# Edits to a minibinder against UPF0250 protein ARC20_12180

The target was UPF0250 protein ARC20_12180.

Target sequence: MEIKSDNPDHGFQFPGTFELSAMGTADKGLETELPRLLTDSGVEVLEERISWRHSSNGKYVSVRIGFRAESREQYDAAHAALRDHPEVKWTL

Starting binder sequence: NNNFAGMTPAERKEFEMFRLFAKLLDKKEELKKAIANGSSIAKIKKVALQIIITKIKMRAVAAQ

This is the structural model for those sequences.
């Protein structure tokens, strides 16, 4: 196999634009808080790439956030910030 | 191309994951209530199995 980059996953090139989704309890303000949390973690959140939706019974929310990251370390910090939030139960 | 749903593979993955996530949490609540209510061992085992299956499906979706 020819090795031409530091990213063996083929989909991660830096700098770049990425998306993370965080899933948790509805009505906890996650749709507002999580984009701010990502900005505070060091990535550039793209306001036009913020969206959310509720589960059919309304108990849960999925918050989708697009952002730019300069490095894998920035991407991983953003992901960890979401994953470690007490109201976030799953990240994708 | 008839793009009926209009979703990319990544969008379908997120939608499917969120559906399984919601099911998982609802099943976990069902298990907690079944134990607290003293439901039969058969009922408790059935709900516990459904949780395991849902987690397996979530892992499969995540790997896509």

All structures and outcomes below were computational predictions, not laboratory measurements.

## 1. F18S

Introduced into the binder, F18S severely compromised predicted affinity. Phe18, in helix 1, had rested against target Met23, Arg53, His54, Ser55, Tyr60, Val61 and Ser62. With serine, no reliable binding mode emerged, probably because a small polar group could not cover this broad surface. The starting design remained the current lead.

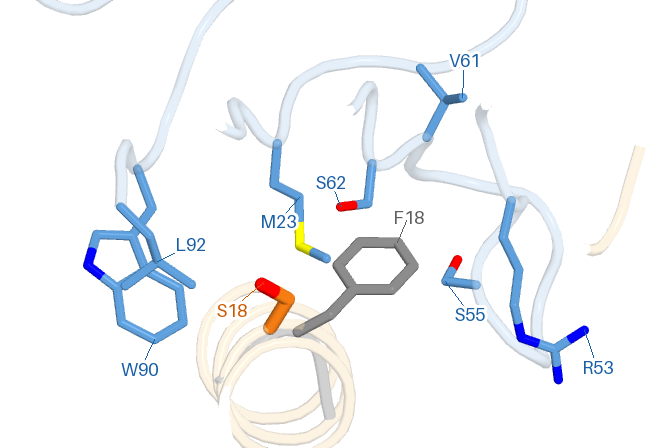
F18S, with the old side chain in gray, the new one in orange and target residues, including Met23, Arg53 and Val61, in blue. Only one of the repeated predictions is pictured each time, with dashes for its possible hydrogen bonds; the text goes by what most predictions agree on, which may be fewer bonds.

## 2. F15L

The complex with the binder bearing F15L was predicted to be tighter than with the current lead. Both side chains packed against target Arg53 from helix 1. Elsewhere, binder Glu11 replaced Glu14 in a salt bridge to target Arg64, and binder Asp26 gained packing against target Tyr60, so the benefit may have been indirect. F15L was carried forward.

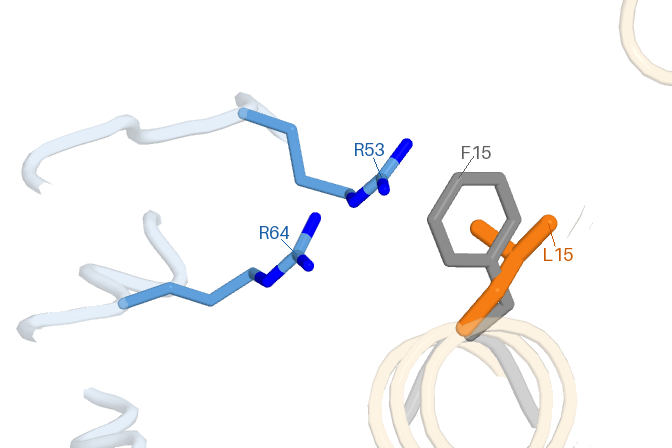
F15L beside target Arg53 and Arg64.

## 3. L15Y

Variant L15Y showed approximate parity in predicted affinity. Tyrosine lay against target Arg53, as leucine had, which argued against ring size alone explaining phenylalanine's poorer result. The current lead kept Leu15.

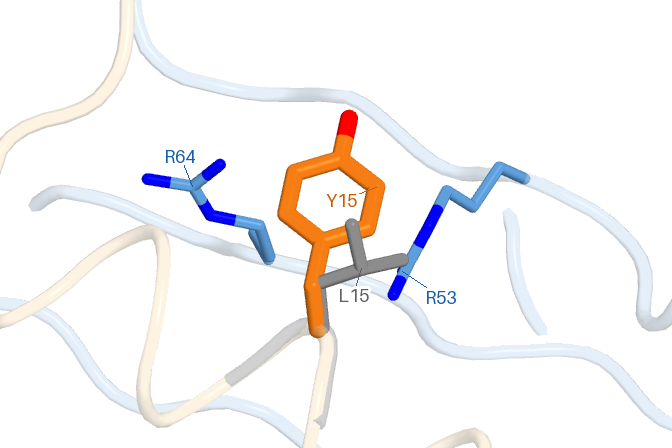
L15Y beside target Arg53 and Arg64.

## 4. E14Y

Against the target, E14Y made for a worse predicted binder. Glu14, in helix 1, had formed a salt bridge with target Arg53, hydrogen-bonded to Ser62 and packed against Arg64 and Leu92. Tyrosine preserved the hydrogen bond and contacted target Ser21, Arg53, Ser62 and Arg64, but this packing apparently could not replace a negative charge near the arginines. Glu14 was retained.

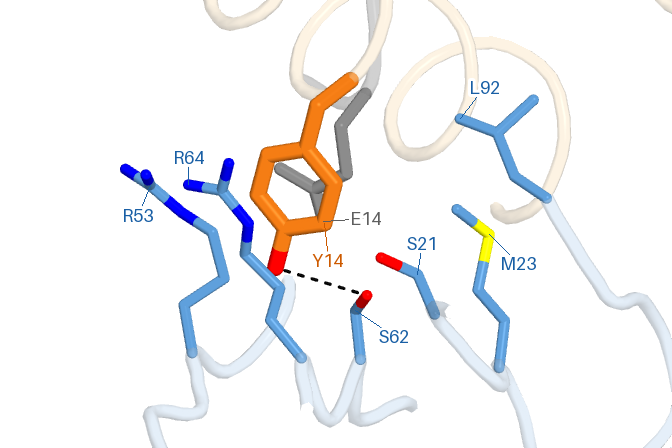
E14Y with target Ser21, Arg53, Ser62 and Arg64.

## 5. L25E

The binder bearing L25E was predicted to engage the target more tightly than the current lead did. Leucine and glutamate both leaned on target Tyr60 from helix 1, so the contacts did not explain the gain. L25E joined F15L in the current lead.

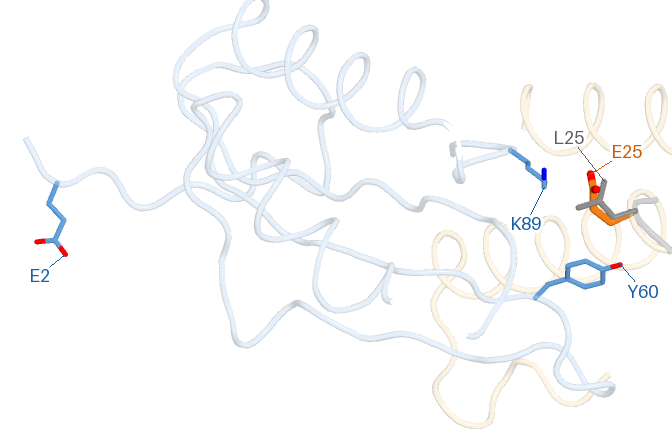
L25E near target Glu2, Tyr60 and Lys89.

## 6. M58L

Introduced into this binder, M58L was a large setback for predicted binding. This helix 2 position still met target Trp90, but packing was lost between binder Lys13, Met17 and Asp26 and target Leu92, Met23 and Tyr60, respectively. Branched leucine may have seated the binder less well than flexible methionine. The edit was dropped.

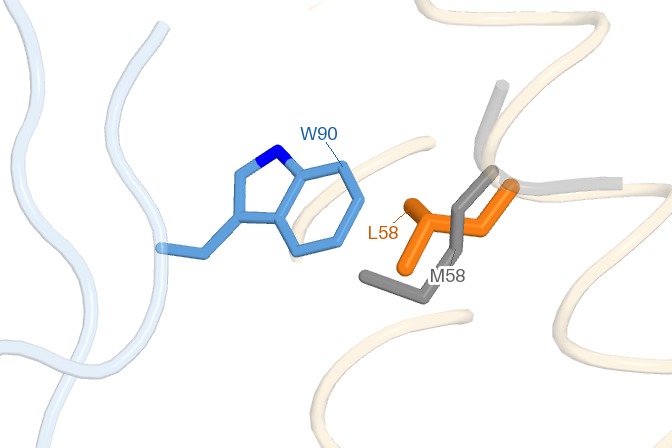
M58L beside target Trp90.

## 7. F18I

With F18I, computed affinity was greatly reduced. Isoleucine reached target Met23, Ser55 and Ser62, but not Arg53, His54, Tyr60 or Val61. Binder Glu14 gained a hydrogen bond to target Ser21 but lost its salt bridge, and binder Met17 parted from target Leu92. Together with F18S, this suggested that the site needed a broad ring as well as hydrophobicity. Phe18 stayed.

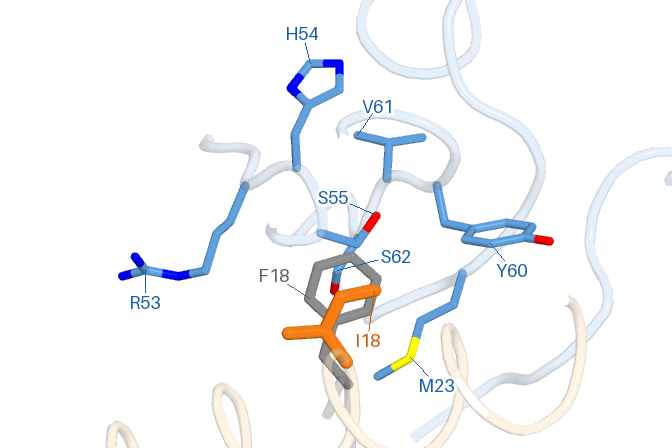
F18I among target Met23, Arg53, Ser55, Tyr60 and Ser62.

## 8. M17V

The M17V complex was predicted to be far looser than that of the current lead. Met17, in helix 1, had nestled against target Met23, Trp90 and Leu92, whereas the variant could not be placed with confidence. Valine's shorter reach and lower helix propensity may both have contributed. Met17 was kept.

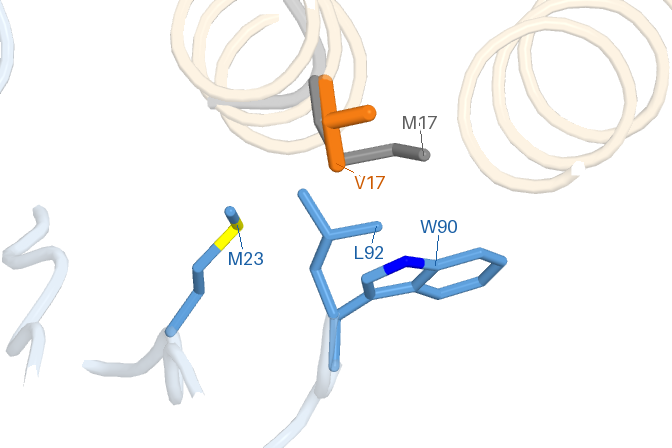
M17V laid onto the earlier design's pose, with target Met23, Trp90 and Leu92.

## 9. E14D

Variant E14D showed a large loss of predicted affinity. Although the charge was conserved, no dependable complex was obtained. Aspartate, a methylene shorter, perhaps could not reach target Arg53 and Ser62 as glutamate had. The current lead was unchanged.

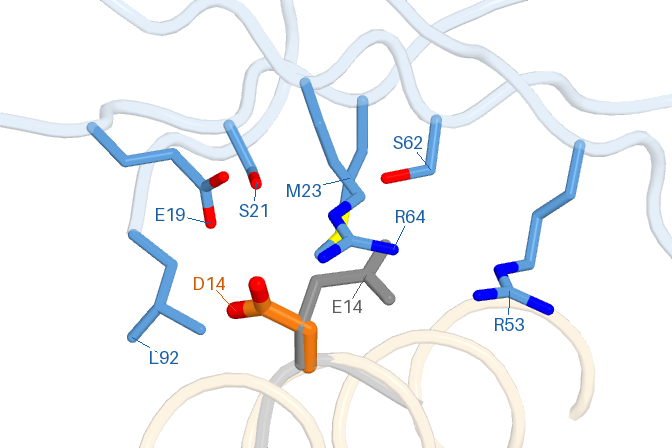
E14D laid onto the earlier design's pose, with target Arg53, Ser62 and Arg64.

## 10. E25N

E25N made for a much worse binder in the prediction. Glu25 had rested on target Tyr60, but the binder now shifted and Asn25 only grazed target Glu19. Since uncharged leucine had also held the tyrosine contact, asparagine's shape or poor helix propensity seemed a likelier cause than charge alone. Glu25 was retained.

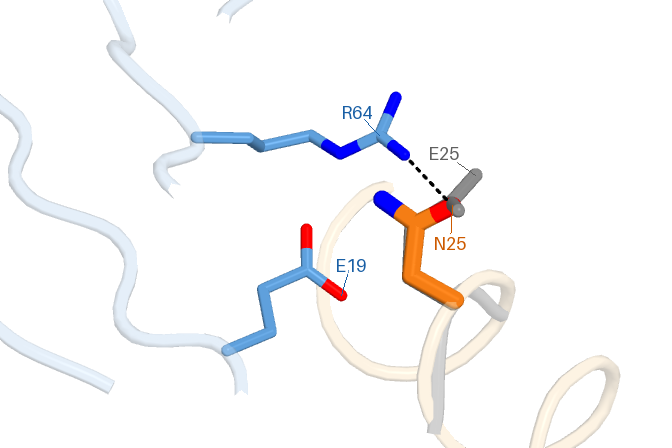
E25N, with the old binder laid onto the new pose, near target Glu19 and Arg64.

## 11. F21A

The binder bearing F21A was predicted to hold the target far less tightly than the current lead did. From helix 1, Phe21 had covered target Met23, Gly24, Tyr60, Lys89 and Trp90. The alanine variant had no well-defined placement, plausibly because a methyl group left this largely nonpolar patch unfilled. The edit was not kept.

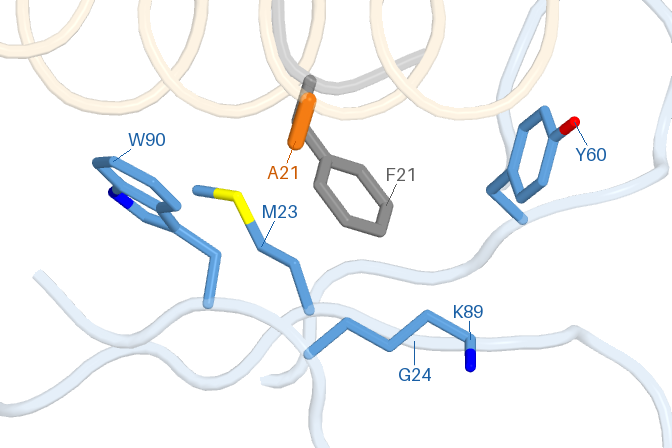
F21A laid onto the earlier design's pose, with target Met23, Gly24, Tyr60, Lys89 and Trp90.

## 12. A62Q

Introduced into this binder, A62Q was an improvement for predicted binding. Ala62, in helix 2, had only brushed target Leu92. Glutamine packed against that residue and hydrogen-bonded to target Trp90 and the backbone of Thr91, suggesting that its length and amide group secured the target's C-terminal strand. A62Q was carried forward with F15L and L25E.

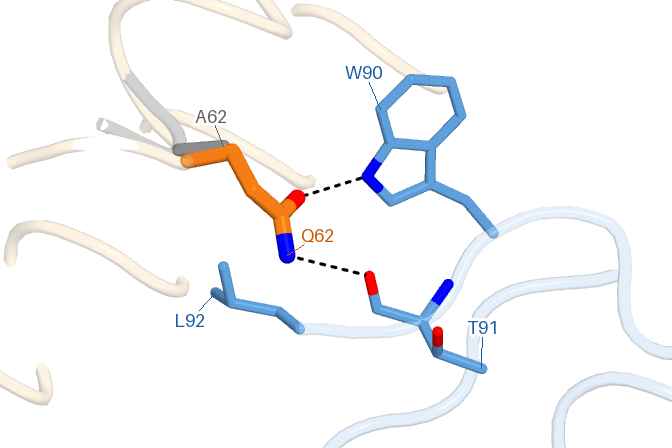
A62Q beside target Trp90, Thr91 and Leu92.

## 13. F21W

F21W gave a predicted affinity that was compromised. Tryptophan met the same target residues as phenylalanine, but binder Gln62 no longer packed against target Leu92. Taken with F21A, this suggested a site that needed filling but accommodated the larger ring less well. Phe21 stayed in the current lead.

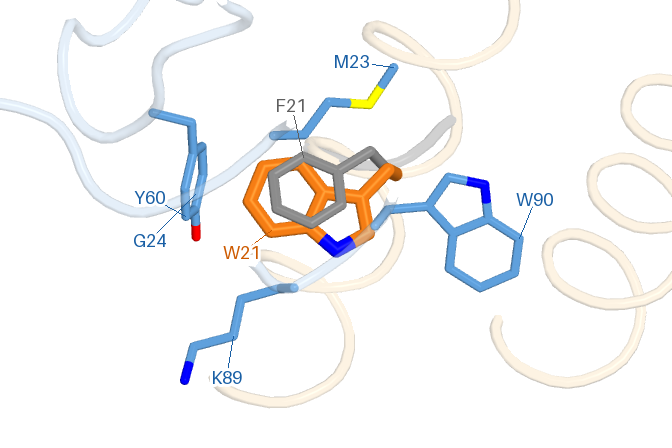
F21W among target Met23, Gly24, Tyr60, Lys89 and Trp90.

## 14. D26N

The complex bearing D26N was modelled as much looser than that of the current lead. Asp26, in helix 1, had hydrogen-bonded to target Asn57 and Tyr60 and formed a salt bridge with Lys59, whereas asparagine made no persistent contact. The binder shifted: its Glu14 exchanged packing against target Arg64 and Leu92 for a salt bridge to Arg64, its Phe18 reached target Trp90, and its Met17 left target Met23. Because aspartate and asparagine are similar in size, the charge probably anchored the binder at this target loop. Asp26 was retained.

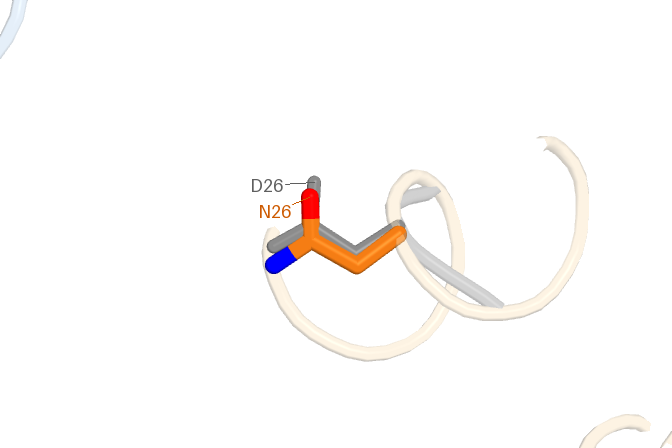
D26N, with the old binder laid onto the new pose and no target residue close enough to be drawn.

## 15. M58Q

Variant M58Q brought a steep loss of predicted affinity. Met58 had lain against target Trp90, but glutamine found no stable partner and the binder adopted a different pose. With M58L, this implied that the indole ring was best served by a side chain both nonpolar and unbranched. Met58 was kept.

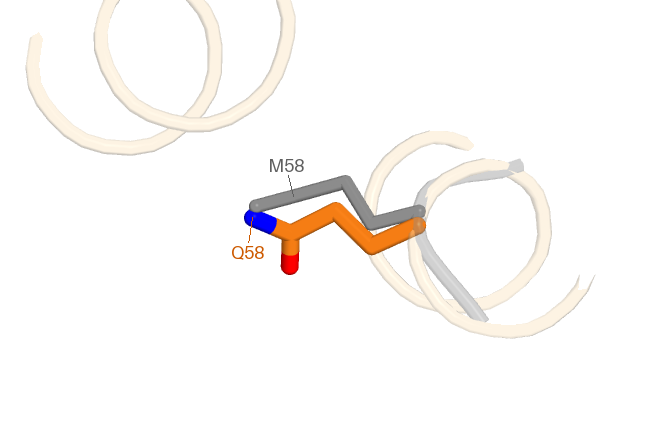
M58Q, with the old binder laid onto the new pose and no target residue near enough to show.

## 16. E14W

Against the target, E14W made for a weaker predicted binder. Tryptophan kept the hydrogen bond to target Ser62 and packed against Arg53, Ser62, Arg64 and Leu92. Like tyrosine, it could not form glutamate's salt bridge, which probably accounted for the decline. The edit was dropped.

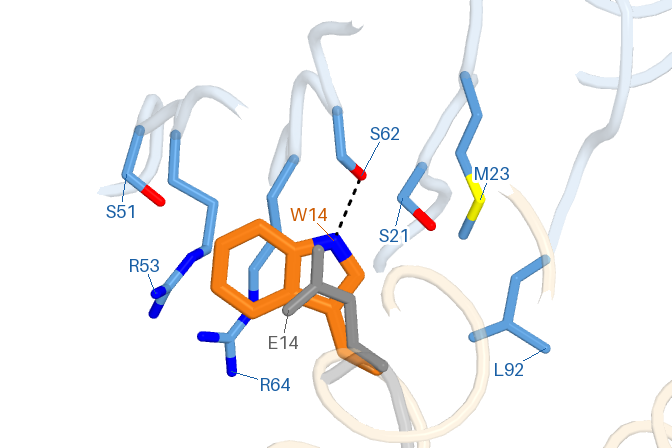
E14W with target Arg53, Ser62, Arg64 and Leu92.

## 17. L15K

The binder bearing L15K was predicted to engage the target about as tightly as the current lead did. Lysine only skimmed target Arg53, where leucine had packed, and binder Asp26 gained a backbone hydrogen bond with target Tyr60. Close packing at position 15 thus appeared dispensable. Leu15 remained.

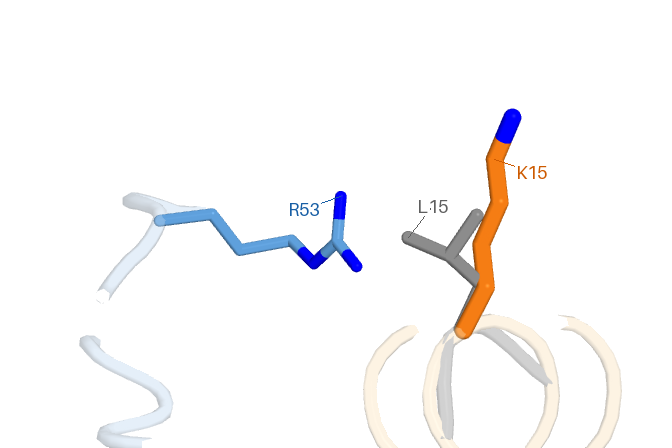
L15K beside target Arg53.

## 18. K13I

Introduced into this binder, K13I was a setback for predicted binding. Lys13, in helix 1, had packed against target Leu92, which isoleucine scarcely reached. Lysine's long aliphatic stem probably spanned a gap that the shorter, branched side chain could not. Lys13 was retained.

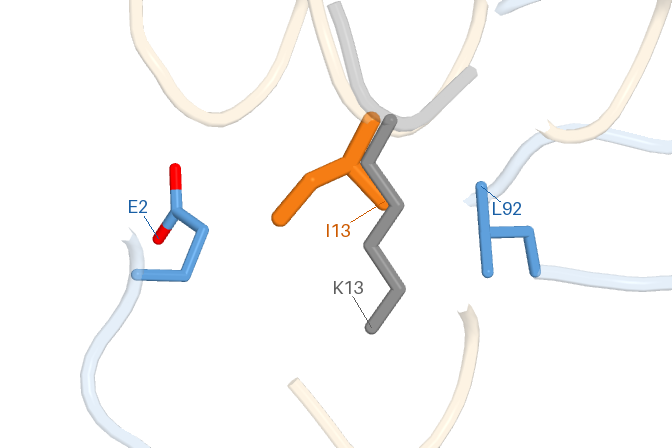
K13I near target Glu2 and Leu92.

## Final design and target preferences

The best design combined F15L, L25E and A62Q. Its predicted binding was far better than that of the starting design, and its interface was modelled with confidence.

Final binder sequence: NNNFAGMTPAERKELEMFRLFAKLEDKKEELKKAIANGSSIAKIKKVALQIIITKIKMRAVQAQ

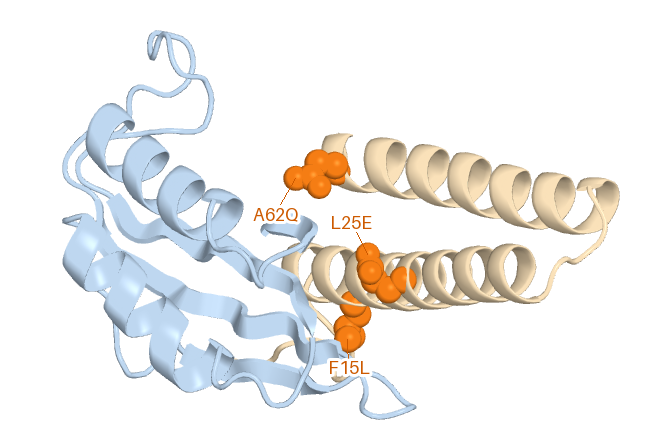
The whole final complex, with the target in pale blue, the binder in pale orange and side chains that differ from the start as orange spheres.

The predictions favored a nonpolar core of binder Met17, Phe18, Phe21 and Met58 over the target surface around Met23, Tyr60, Trp90 and Leu92. Phenylalanine suited positions 18 and 21, and flexible methionine suited 17 and 58. Flanking this core, they favored acids able to reach the target's basic residues: binder Glu14 at target Arg53, and binder Asp26 at target Lys59. Binder Glu29 also paired with that lysine in the final model but was never varied.

At the margins, the preferred binder residues were Gln62 for hydrogen bonds to the target's terminal strand, Glu25 against target Tyr60, and the long Lys13 against target Leu92. Binder position 15 accepted leucine, tyrosine or lysine about equally, with phenylalanine behind leucine.

The predictions argued most strongly against shrinking the binder's core residues or making them branched or polar, shortening Glu14, and placing asparagine at 25 or 26. Aromatics at 14, tryptophan at 21 and isoleucine at 13 carried smaller but clear predicted costs.